# An antibody Fv against a cellulose-binding domain

The binder covers a surface made mostly of β-strands on a cellulose binding domain-containing protein from Actinomycetes. Small polar side chains lie there alongside exposed tryptophans, offering both hydrogen bonds and flat rings to pack against.

Target sequence: MTGACSATIETTNSWPGGFQSNVTVRAGGSAVNGWTVKWTWPSGQTISSLWNGTQSVSGSSVTVRNADYNGSIAAGGSTMFGFTANGIAATPTATCTTP

Starting Fv: VH: QVQLVQSGGGLVKPGGSLRLSCAASGFTFSRSRMSWIRQAPGKGLEWVSDISSSGKTTEYADFVKGRLTISRDNVKNSMYLHMNSLRVEDTAVYYCARSYPFTLVWGQGTLVTVSA VL: EIVMTQSPGTLSLSPGETATLSCRASQMLNDDRMAWYQQRRGQAPRLLIYGASNRDTDTPDRFRGSGSGTDFILTISRLEPEDFAVYYCQYQYMMTFTFGQGTKLEIK

Numbering runs sequentially along each chain. Binder residues are labelled heavy or light, and all others belong to the target. Every structure and binding effect described here is computed, not measured. Each mutant is compared with the baseline, the best design up to that point.

## Heavy T57M

Predicted affinity is essentially unchanged by heavy T57M, in CDR-H2. The threonine hydrogen-bonds to target Glu10, whereas methionine lies against Glu10 and Asn22. Packing may compensate for the lost bond. The baseline keeps threonine.

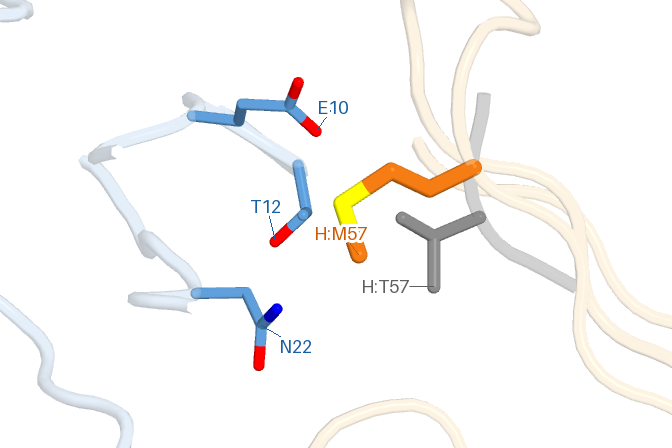
Heavy T57M near target Glu10, Thr12 and Asn22, with the old side chain gray, the new one orange and target residues blue. Throughout, dashed lines are the polar contacts of just the one model drawn; the discussion ignores those that don't recur across predictions.

## Light M94Y

Light M94Y, in CDR-L3, is expected to enhance affinity. Methionine packs only on target Trp51. Tyrosine keeps that contact, extends to Asn22 and Met80, and hydrogen-bonds to Asn22, while its backbone bonds to Gln20. A better fit to this partly polar patch plausibly explains the gain. This mutant becomes the baseline.

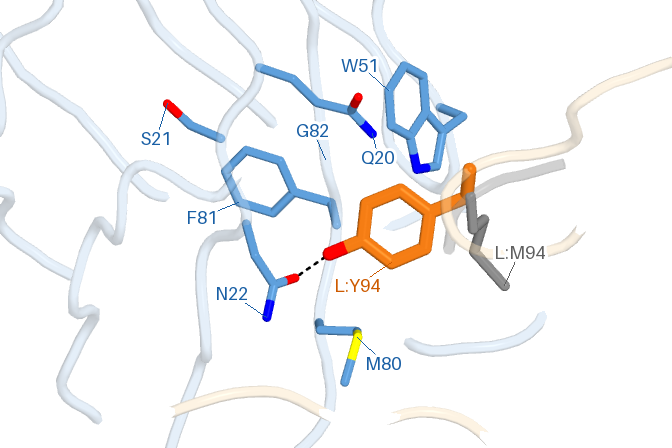
Light M94Y with target Gln20, Asn22, Trp51 and Met80.

## Heavy S99A

Heavy S99A, in CDR-H3, performs on a par with the baseline in silico. Serine hydrogen-bonds to target Asn13 through its backbone, which alanine does equally well. The hydroxyl appears dispensable here, but removing it offers no advantage, so serine stays.

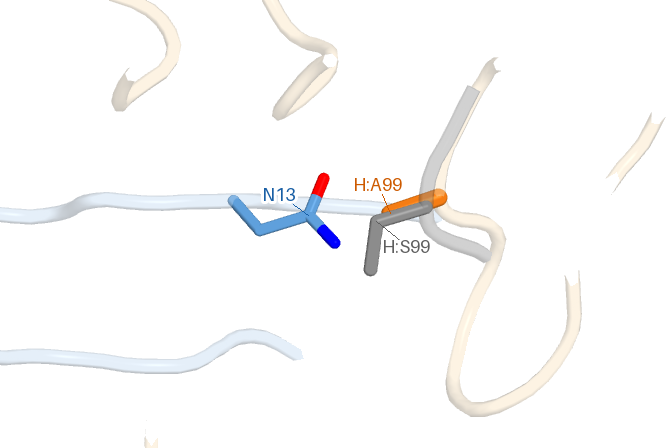
Heavy S99A beside target Asn13.

## Heavy S99N

With heavy S99N, predicted affinity again holds level. The backbone bond to target Asn13 persists, although light Tyr93 loses a hydrogen bond to Asn52. A main-chain contact would explain why both replacements are tolerated. Neither is adopted.

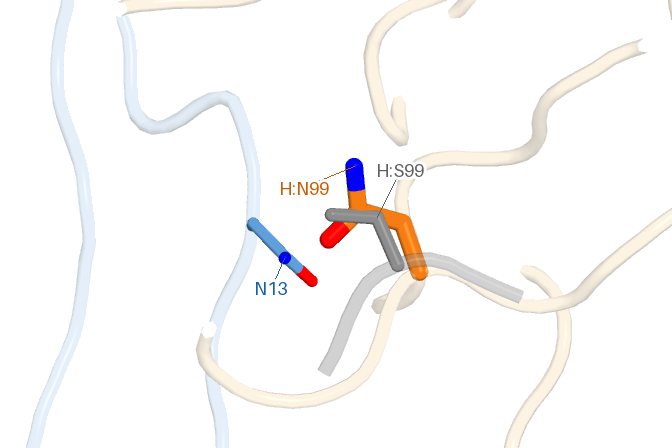
Heavy S99N beside target Asn13.

## Heavy S53H

Predicted affinity falls sharply with heavy S53H, in CDR-H2. Serine hydrogen-bonds to the backbone of target Thr11 and Thr12, and its own backbone also bonds to that of Thr12. The histidine mutant yields no reliable binding geometry, perhaps because a ring cannot fit so close to the strand.

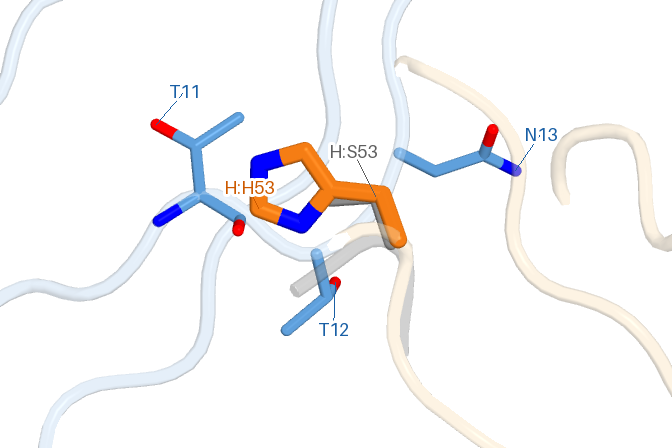
Heavy S53H with target Thr11, Thr12 and Asn13.

## Heavy S53V

Heavy S53V underperforms by a wide margin in silico, and its placement on the target is uncertain. Valine is compact, but it is branched and lacks a hydroxyl for the backbone of target Thr11 and Thr12. Modest size alone seems insufficient.

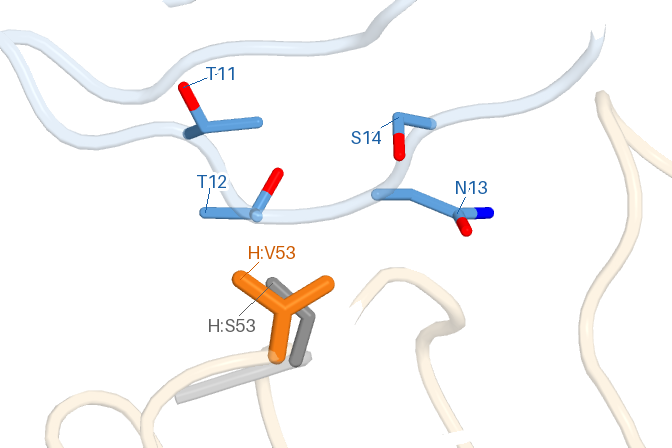
Heavy S53V alongside target Thr11 to Ser14.

## Heavy S53N

Heavy S53N is expected to reduce affinity, though less severely, and also gives no dependable model of the complex. Asparagine can donate hydrogen bonds, but its longer reach probably misses the geometry that serine achieves with the target backbone. Serine remains.

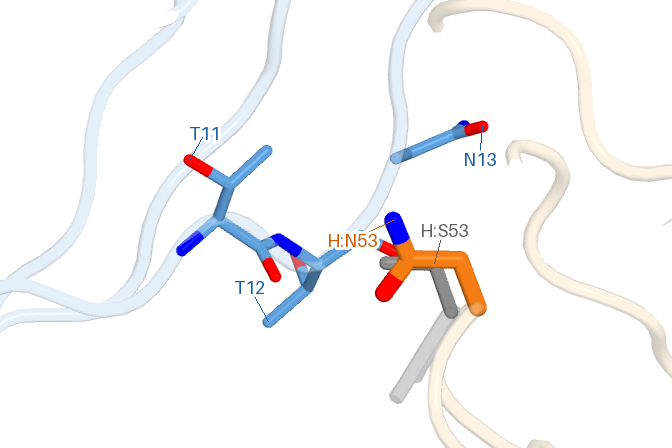
Heavy S53N with target Thr11, Thr12 and Asn13.

## Heavy S54L

One position along, heavy S54L leaves predicted affinity about where it was. Serine hydrogen-bonds to target Glu10, while leucine makes no lasting contact. That bond may be expendable because other CDR-H2 residues also engage Glu10. The substitution is not kept.

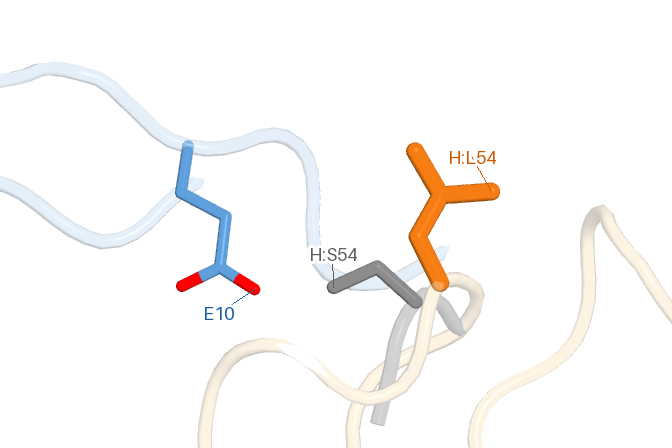
Heavy S54L near target Glu10.

## Heavy S32H

In CDR-H1, heavy S32H underperforms in silico. Serine only grazes target Asn13, and the histidine mutant cannot be positioned with confidence. So little contact is at stake that the ring itself may be the problem, crowding the site or disturbing the loop. The baseline stands.

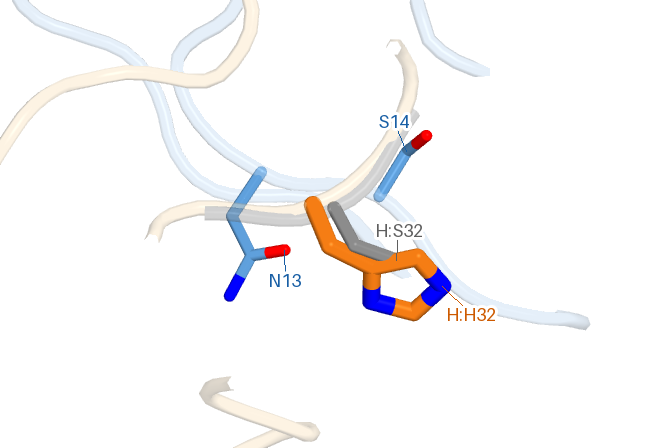
Heavy S32H near target Asn13 and Ser14.

## Heavy P101L

A large drop in predicted affinity follows heavy P101L, in CDR-H3. Proline rests on target Trp15, and with leucine no trustworthy arrangement emerges. Proline rings stack well on tryptophan and restrain the backbone, and leucine may forfeit both benefits. Proline is retained.

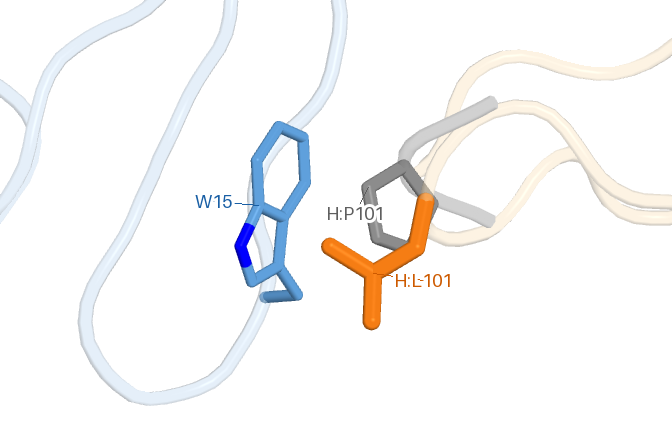
Heavy P101L against target Trp15.

## Heavy S53D

Heavy S53D is expected to reduce affinity greatly, and its binding mode is unresolved. Aspartate cannot donate serine's hydrogen bonds to the backbone of target Thr11 and Thr12, and it brings negative charge near Glu10. Together, the mutants at this position suggest a need for a very small hydrogen-bond donor, so serine stays.

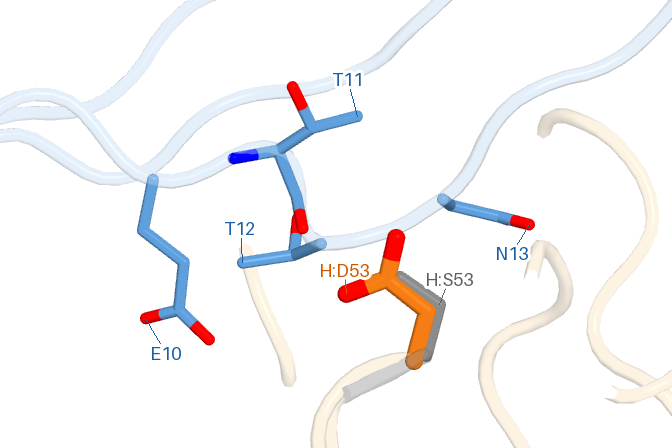
Heavy S53D, laid onto the baseline's pose, with target Glu10 to Asn13.

## Heavy F102L

Predicted affinity falls steeply with heavy F102L, in CDR-H3. Phenylalanine packs on target Thr84, whereas the leucine mutant has no credible docked structure. Hydrophobicity alone appears inadequate, and the broad, flat ring may be needed to fill this space. The substitution is dropped.

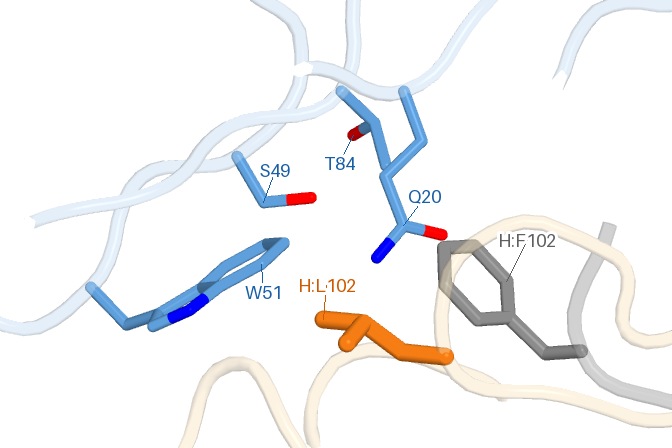
Heavy F102L among target Gln20, Ser49, Trp51 and Thr84.

## Heavy R31N

Heavy R31N, in CDR-H1, makes little difference in silico. Both residues form a backbone-to-backbone hydrogen bond with target Ser14. The mutant adds another backbone bond to Ser14, while light Tyr93 loses its bond to Asn52. This position seems to work mainly through its main chain, and arginine is kept.

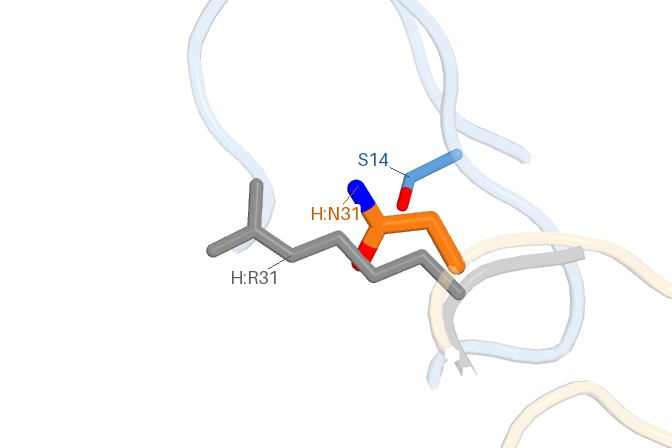
Heavy R31N beside target Ser14.

## Light Y94E

Light Y94E is expected to leave affinity roughly unchanged. Glutamate gives up tyrosine's contacts with target Asn22 and Met80, yet preserves the packing on Trp51 and the backbone bond to Gln20. That shared bond, absent with methionine, may therefore matter more than the ring. Tyrosine stays in the baseline.

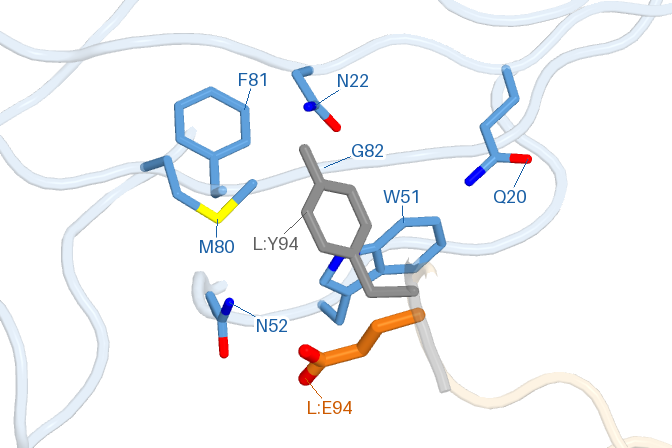
Light Y94E with target Gln20, Asn22, Trp51 and Met80.

## Heavy R33Q

Predicted affinity rises sharply with heavy R33Q, in CDR-H1. Like arginine, glutamine packs on target Asn13 and bonds to it through the backbone. However, the hydrogen bond to Gln20 disappears, as does the packing of heavy Lys56 on Glu10.

These contacts do not explain the gain. Possibly a shorter, neutral side chain is easier to bury against this uncharged polar patch. The mutant becomes the baseline.

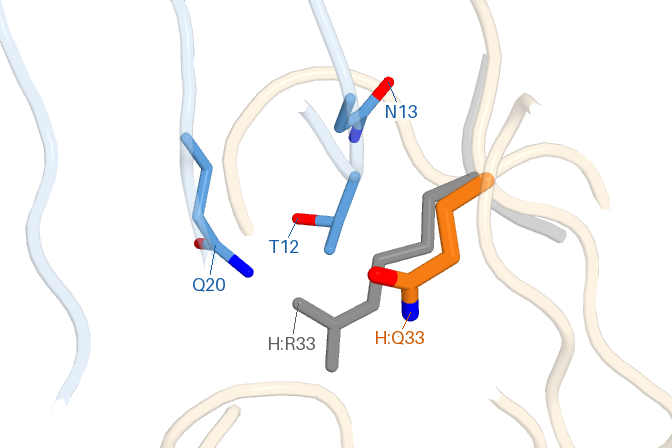
Heavy R33Q with target Thr12, Asn13 and Gln20.

## Heavy S32N

Heavy S32N outperforms the new baseline in silico. Where serine merely brushes target Thr12 and Asn13, asparagine hydrogen-bonds to Asn13 and the backbone of Ser14. Elsewhere, heavy Gln33 gains a bond to Gln20, light Arg33 gains one to Thr84, and light Tyr93 settles on Trp51.

The amide seems to reach polar partners without the bulk of histidine, although histidine was tried before heavy R33Q was in place. Asparagine is carried forward.

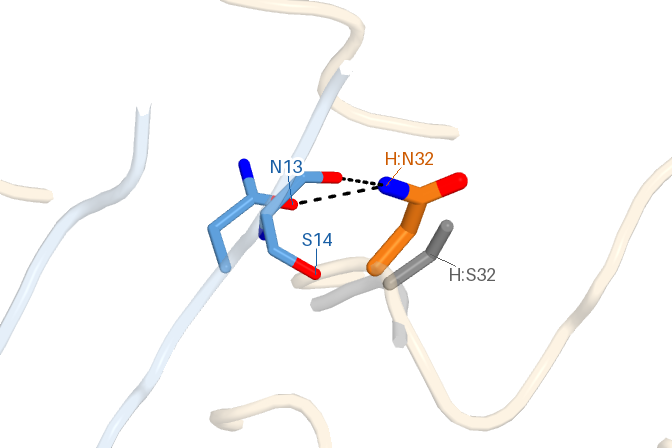
Heavy S32N beside target Asn13 and Ser14.

## Heavy Y100M

Heavy Y100M, in CDR-H3, is expected to reduce affinity. In the baseline, tyrosine only skims target Pro16, and methionine is similarly marginal against Asn13 and Trp15. Meanwhile, light Tyr94 loses its packing on Gln20 and Gly82 and its bond to the backbone of Ser21. The tyrosine at heavy 100 may thus support the interface indirectly, and it is retained.

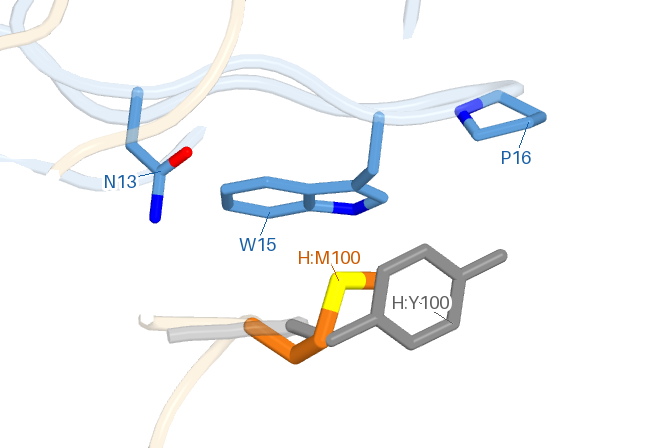
Heavy Y100M near target Asn13, Trp15 and Pro16.

## The resulting design

The best design combines light M94Y, heavy R33Q and heavy S32N. It far outperforms the starting Fv in silico, and its interface is modelled with confidence.

Final Fv: VH: QVQLVQSGGGLVKPGGSLRLSCAASGFTFSRNQMSWIRQAPGKGLEWVSDISSSGKTTEYADFVKGRLTISRDNVKNSMYLHMNSLRVEDTAVYYCARSYPFTLVWGQGTLVTVSA VL: EIVMTQSPGTLSLSPGETATLSCRASQMLNDDRMAWYQQRRGQAPRLLIYGASNRDTDTPDRFRGSGSGTDFILTISRLEPEDFAVYYCQYQYYMTFTFGQGTKLEIK

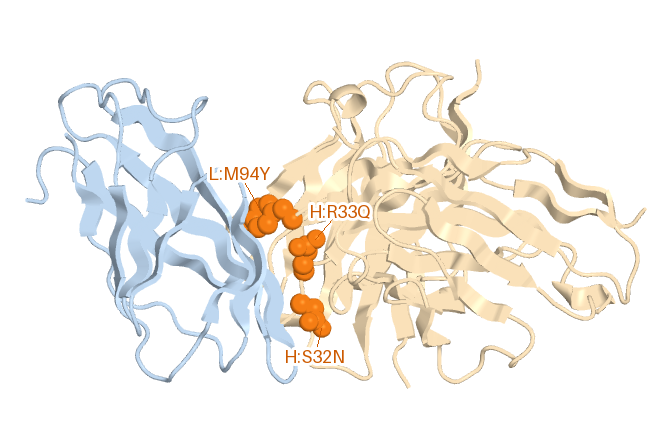
The final complex, with the target pale blue, the binder pale orange and the side chains that differ from the start as orange spheres.

## What the target wants from a binder

Along target Thr11 to Ser14, the predictions favor compact, neutral hydrogen-bonding groups: serine at heavy 53, asparagine at heavy 32 and glutamine at heavy 33. They also favor rings in CDR-H3, with heavy Pro101 on Trp15, heavy Phe102 against Trp15 and Thr84, and heavy Tyr100 in apparent support.

At light 94, the preferred residue packs on Trp51 and engages the strand around Gln20. Tyrosine does this, and glutamate performed comparably in silico. Heavy 31, 54, 57 and 99 tolerate the replacements tried, without predicted benefit.

The predictions argue against replacing heavy Ser53, exchanging the CDR-H3 rings for flexible aliphatic side chains, placing histidine at heavy 32 or keeping arginine at heavy 33.